The target is the bacterial flagellar protein FlgN.

Target sequence: MSVDLNNFEVLLREERALYTRILEKLNELIKAGRMKDGDKISEITSELITIESDASRREEEMTDLVHKTAEKIGIEPTNFKLSLLDKEGKYVSGIDELRRLVSEVARSAAEASGVLSANVEIIEETVKILESLDARAGGYGPEKAKPFSSKLLDRSA

Starting minibinder: MSKKKKEMVERLAEFVREQVKESGDAEEVYQRIVNKFGELVKPSKKLRKLYKKFLKELKKSDDPAETIGKFIADFFEELLSSLPPESYRRRLN

Co-folded model of the target and the binder:
Amino acid sequence: MSVDLNNFEVLLREERALYTRILEKLNELIKAGRMKDGDKISEITSELITIESDASRREEEMTDLVHKTAEKIGIEPTNFKLSLLDKEGKYVSGIDELRRLVSEVARSAAEASGVLSANVEIIEETVKILESLDARAGGYGPEKAKPFSSKLLDRSA
Amino acid sequence: MSKKKKEMVERLAEFVREQVKESGDAEEVYQRIVNKFGELVKPSKKLRKLYKKFLKELKKSDDPAETIGKFIADFFEELLSSLPPESYRRRLN
Repeated sequence: MSVDLNNFEVLLREERALYTRILEKLNELIKAGRMKDGDKISEITSELITIESDASRREEEMTDLVHKTAEKIGIEPTNFKLSLLDKEGKYVSGIDELRRLVSEVARSAAEASGVLSANVEIIEETVKILESLDARAGGYGPEKAKPFSSKLLDRSA
Repeated sequence: MSKKKKEMVERLAEFVREQVKESGDAEEVYQRIVNKFGELVKPSKKLRKLYKKFLKELKKSDDPAETIGKFIADFFEELLSSLPPESYRRRLN
């Protein structure tokens, strides 16, 4: 029974690129937060939401590949390690780099959280900017004619 | 909830109350915020789940401004905390 490592190689390369981009955006967010640049914070927040969606999708793809591969070789997915198939150590440096990137992302995300939490006015300004952009977009937003009650979006009545 | 997060929620709730006072129409302000975040969370399954829980809480809320303030704080916390997904990396080593 043979297992094709090319699918793992592609996903690992894409993950490293994705986490590099996440780190860049988090560092931009920290800088924008320290400069109290609400327009920039709003822009980066929108970008990070899209990137988070991509990251979640790639996590699912990697999980699926791990499960399918574990089934082929007859082990539990929780026991899967790429080293079981990578006898020559071809992917060791790439995995080490990904692990380092994840650690840096975690540190930068915590720092960004601290910057935003320390100055809640930045979040308030970001929300104002987000509201203004939506109100001026036109065309496909919610209709102003829809009534709202104090019990919003009631589905149980 | 941490002391910093409680302070952030309180400040955001006061921000919402100020918007209501300026507008003169509380439901209009709530609707604008609800609609904006509804559009913003569309790309992210995790943030859509948080948003749906928020809508349920808002429907039952006696203090909509505080509920919205808590959601905004939770939104940024969820976004930033979900960027380093730790679980699948254990499977690759």

Every structure described here, and every gain, loss or tie, is a computational estimate rather than a measurement.

## Candidate 1: Val34Ala/Ala73Val

The binder's Val34, in helix 2, only grazes target Phe148 and Leu152, while its Ala73, in helix 4, makes no lasting contact. The calculation favors this pair over the starting design, making it the current lead.

Neither new side chain holds on to FlgN, but binder Arg11 and Leu12 both pick up target Glu124. The benefit may be indirect, perhaps through the packing of the binder's own helices.

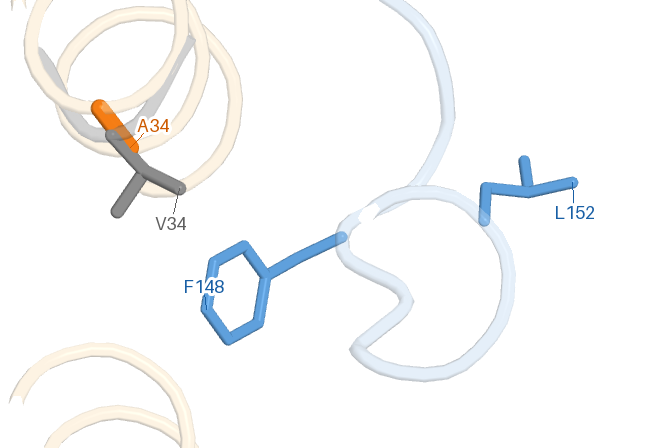
Val34Ala near Phe148 and Leu152, with the old side chain in gray, the new one in orange and target residues in blue. The close-ups each come from a single predicted structure, whose polar contacts are dashed; the text counts only contacts that most of the models share.

## Candidate 2: Gln19Met/Tyr30Glu/Lys36Arg/Pro84Val

Gln19 in binder helix 1 brushes target Lys128. In helix 2, Tyr30 has no steady partner and Lys36 rests against target Leu130, while the loop residue Pro84 meets target Val105 and Ala106. This set is favored, and all four swaps carry forward.

Met19 reaches target Glu131, Arg36 and Val84 keep their predecessors' partners, and Glu30 stays unengaged. Binder Arg91 gains a backbone hydrogen bond with target Leu82, and binder Leu92 settles against target Arg99 and Val102. Better seating of helix 5 may help, though no single swap can be credited.

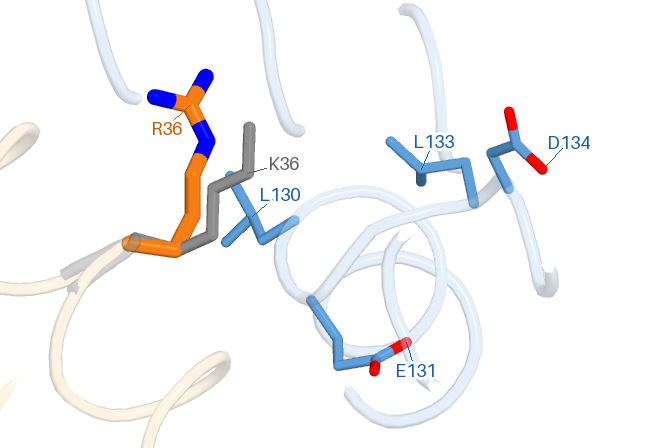
Lys36Arg beside target Leu130, Glu131, Leu133 and Asp134.

## Candidate 3: Arg11Glu/Leu40Glu/Lys59Tyr/Leu79Gln

Arg11 in helix 1 touches target Val120 and forms a salt bridge with Glu121. Leu40 in helix 2 covers target Ser46, Ile49 and Leu130, and Leu79 in helix 4 covers Leu48 and Ile49. Lys59 in helix 3 has no regular contact. The calculation strongly disfavors the combination, and the current lead stays.

No reliable binding arrangement emerges, so new contacts cannot be read. Plausibly, polar groups replacing the leucines are costly to bury, and Glu11 is repelled by nearby target glutamates.

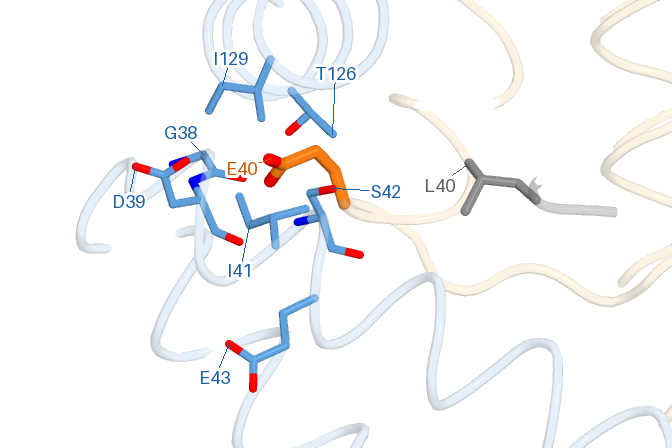
Leu40Glu, overlaid on the earlier design's pose, near target Ser42, Glu43, Thr126 and Ile129.

## Candidate 4: Asp25Glu/Arg32Val

Asp25 sits in a binder loop without a stable partner, and Arg32 in helix 2 forms a salt bridge with target Glu131. The pair is neither favored nor disfavored, and is not kept.

Glu25 stays free, Val32 still touches Glu131, and binder Ile33 gains target Val127. The salt bridge seems dispensable, perhaps because the added nonpolar contact offsets it.

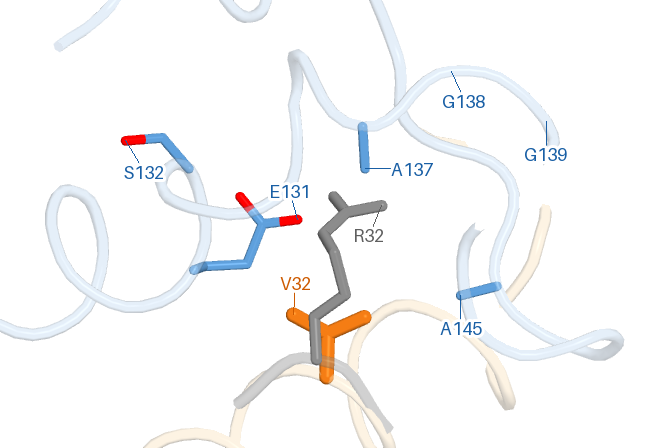
Arg32Val near target Glu131, Ser132 and Ala137.

## Candidate 5: Tyr88Met

Tyr88 in binder helix 5 hydrogen-bonds to target Glu15 and lies against Tyr19, Met62 and Leu98. Methionine here is favored by the calculation, and this becomes the current lead.

Met88 retains Glu15, Tyr19 and Met62, without the hydrogen bond. Binder Pro85 gains target Val102 and Val105, and binder Arg91 forms a salt bridge with Glu59, although Arg11 loses its bridge to Glu121. This largely hydrophobic site may prefer a side chain with no hydroxyl to bury.

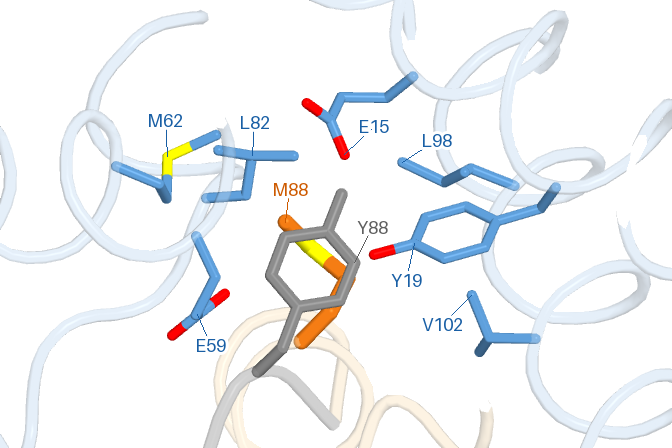
Tyr88Met among target Glu15, Tyr19, Met62 and Leu98.

## Candidate 6: Leu55Ile/Met88Phe

Leu55 in helix 3 has no steady hold on FlgN, while Met88 touches target Glu15, Tyr19 and Met62. The result is a tie, so Met88 remains.

Ile55 is also unengaged, and Phe88 trades target Met62 for Leu82. Since a ring is tolerated, tyrosine's drawback was more likely its hydroxyl than its bulk.

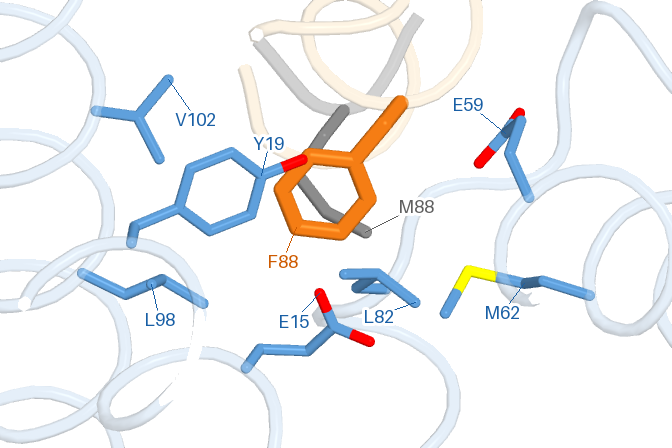
Met88Phe with target Glu15, Tyr19, Met62 and Leu82.

## Candidate 7: Glu30Asp/Gln31Phe/Leu55Asn/Ser61Thr

Of these binder residues, only Gln31 in helix 2 consistently meets the target, at Ser149 and Leu153. Its neighbor Glu30, Leu55 in helix 3 and Ser61 in a loop do not. The calculation shows no preference, and the swaps are dropped.

None of the replacements makes a lasting contact, suggesting that Gln31's hold on the target's C-terminal tail contributes little.

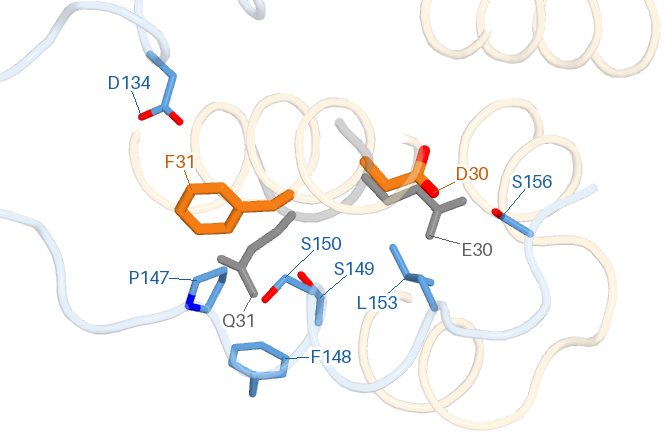
Gln31Phe and Glu30Asp near target Phe148, Ser149 and Leu153.

## Candidate 8: Lys59Arg/Leu83Pro/Arg91Ile/Leu92Met

Lys59 in helix 3 skims target Lys151 and Arg155, and Leu83 in helix 4 nestles against Ile22, Leu48 and Glu52. In helix 5, Arg91 bonds with target Glu59, Thr63 and the Leu82 backbone, while Leu92 contacts Leu82, Leu98, Arg99 and Val102. This candidate is disfavored and set aside.

The binder shifts. Pro83 merely grazes target Tyr19, and Arg59 remains marginal. Ile91 finds hydrophobic partners, including target Phe8 and Leu12, but loses the polar bonds, while Met92 keeps Leu98 and Arg99. Likely costs are the lost Arg91 network and a proline that both vacates leucine's site and disturbs the helix.

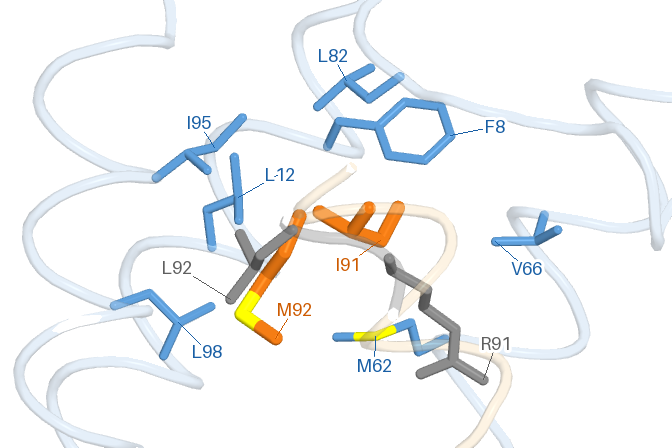
Arg91Ile and Leu92Met with target Phe8, Leu12, Met62, Val66, Ile95 and Leu98.

## Candidate 9: Arg11Leu

In the current lead, Arg11 of helix 1 leans on target Val120 and pairs with Glu124. Leucine makes no appreciable difference and is not adopted.

Leu11 keeps the Val120 contact without the salt bridge, so positive charge appears optional here. That does not show that candidate 3's negative charge would be harmless.

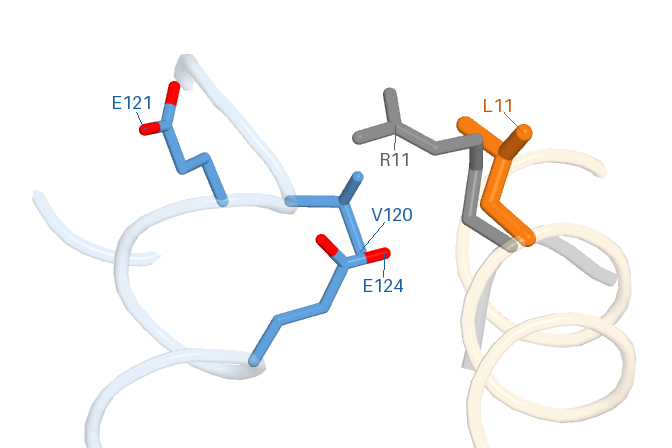
Arg11Leu beside target Val120, Glu121 and Glu124.

## Candidate 10: Leu58Val/Arg90Thr

Leu58 in helix 3 lightly touches target Leu152, and Arg90 in helix 5 hydrogen-bonds through its backbone to target Lys81. The calculation is indifferent, leaving the current lead in place.

Val58 meets target Phe148, and Thr90 preserves the hydrogen bond, as expected for a bond that does not use the side chain.

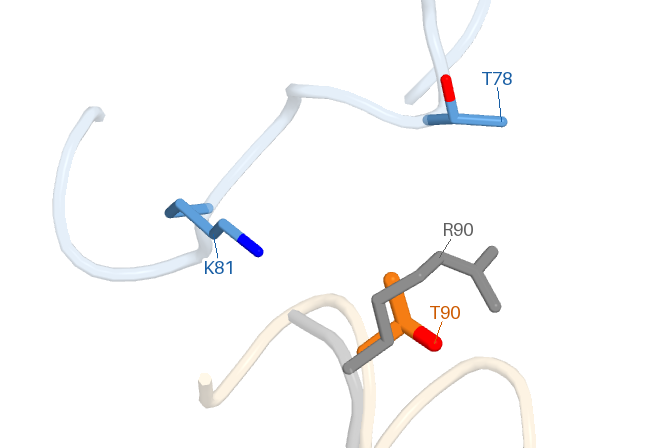
Arg90Thr near target Thr78 and Lys81.

## Candidate 11: Leu80Gly

Leu80 in binder helix 4 lies over target Ala112 and Ser113. Glycine is disfavored by the calculation, so leucine stays.

Gly80 scarcely reaches target Ala109, and the binder moves, with its Lys4 losing target Ser117 and its Arg11 losing the Glu124 bridge. Small target residues probably leave a hollow that needs a bulky partner, and glycine may also loosen the helix.

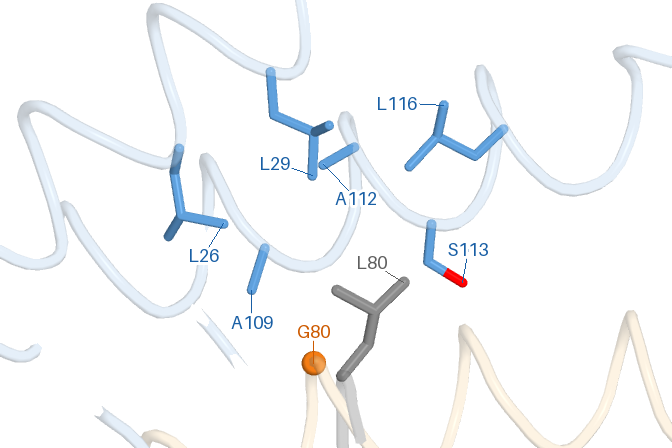
Leu80Gly facing target Leu26, Leu29, Ala109, Ala112 and Ser113.

## Candidate 12: Glu27Gln

Glu27 in helix 2 rests against target Leu153. Removing its charge has a neutral outcome, and the swap is not retained.

Gln27 instead hydrogen-bonds to the backbone of target Phe148, apparently exchanging one modest tail contact for another.

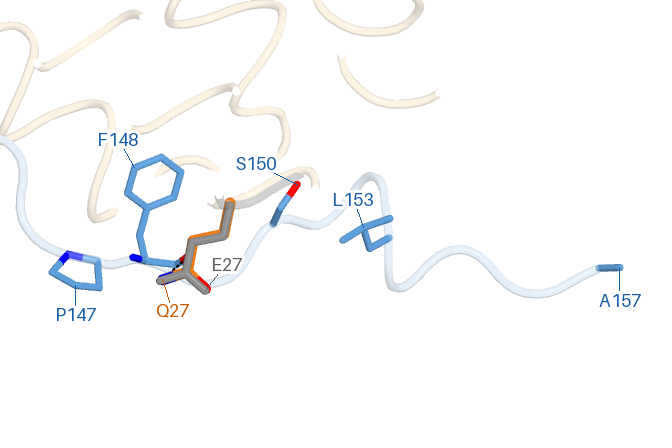
Glu27Gln near target Phe148, Ser150 and Leu153.

## Candidate 13: Gln31Ala

Gln31 in helix 2 contacts target Ser149 and Leu153. Alanine comes out level with the current lead, which stands.

Ala31 touches target Phe148 instead. Together with candidate 7, this suggests that side-chain size matters little here.

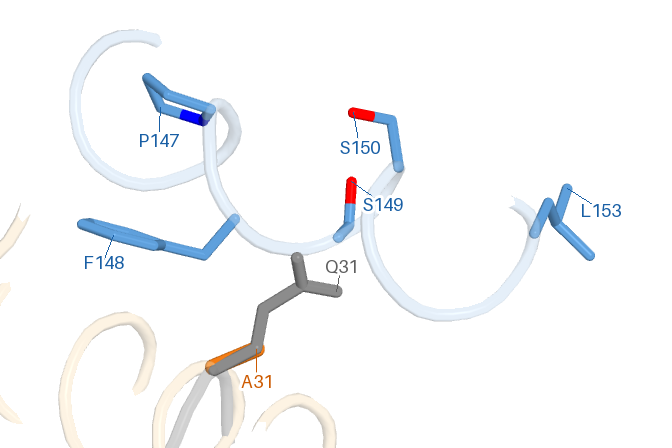
Gln31Ala beside target Phe148, Ser149 and Leu153.

## Candidate 14: Met8Leu/Leu79Glu

Met8 in helix 1 touches target Ser117, and Leu79 in helix 4 sits against target Leu48 and Ile49. The calculation disfavors the pair, and neither carries forward.

Leu8 adds target Val120, whereas Glu79 keeps Ile49 but loses Leu48. A carboxylate on a hydrophobic patch near target Glu52 is the likelier cause, echoing candidate 3, although position 79 is not changed alone in either case.

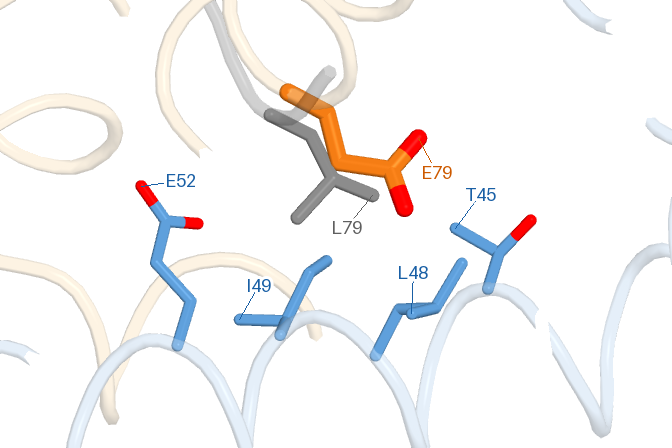
Leu79Glu against target Thr45, Leu48, Ile49 and Glu52.

## Candidate 15: Asn35Arg

Asn35 in helix 2 lies against target Phe148. Arginine is neither favored nor disfavored, so the current lead holds.

Arg35 leaves Phe148 for a salt bridge with target Asp134. Competition from water may limit what that bridge is worth.

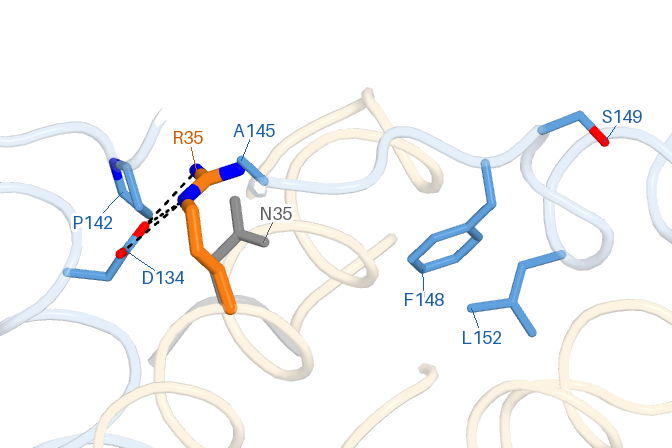
Asn35Arg near target Asp134 and Phe148.

## The resulting design

The best design overall is candidate 5, carrying Val34Ala/Ala73Val, Gln19Met/Tyr30Glu/Lys36Arg/Pro84Val and Tyr88Met. The calculation strongly favors it over the start and models its interface with confidence.

Final sequence: MSKKKKEMVERLAEFVREMVKESGDAEEVEQRIANRFGELVKPSKKLRKLYKKFLKELKKSDDPAETIGKFIVDFFEELLSSLVPESMRRRLN

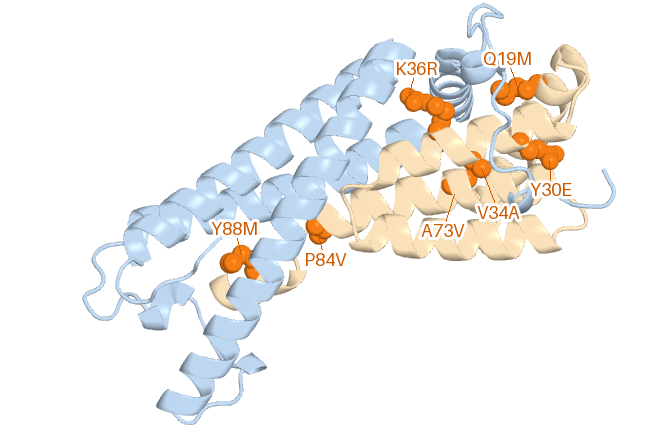
The final complex, with FlgN in pale blue, the binder in pale orange and side chains that differ from the start as orange spheres.

## What FlgN wants from a binder

The predictions favor hydrophobic coverage of FlgN's helices. Binder Leu40, Leu79 and Leu83 cover the surface formed by target Ile22, Leu48, Ile49 and Leu130, while binder Leu80 supplies bulk over Ala112 and Ser113. Binder Leu12, Ile72, Phe75 and Phe76 extend the modelled interface but are never varied. Position 88 suits a nonpolar side chain, methionine or phenylalanine, and Arg91 seems worth keeping for its bonds to target Glu59 and Thr63.

The predictions argue against glycine at binder position 80 and, from combined swaps only, against polar residues at 40 and 79 or proline at 83. Altering contacts with the target's tail, or salt bridges from binder positions 11, 32 and 35, brings little predicted change.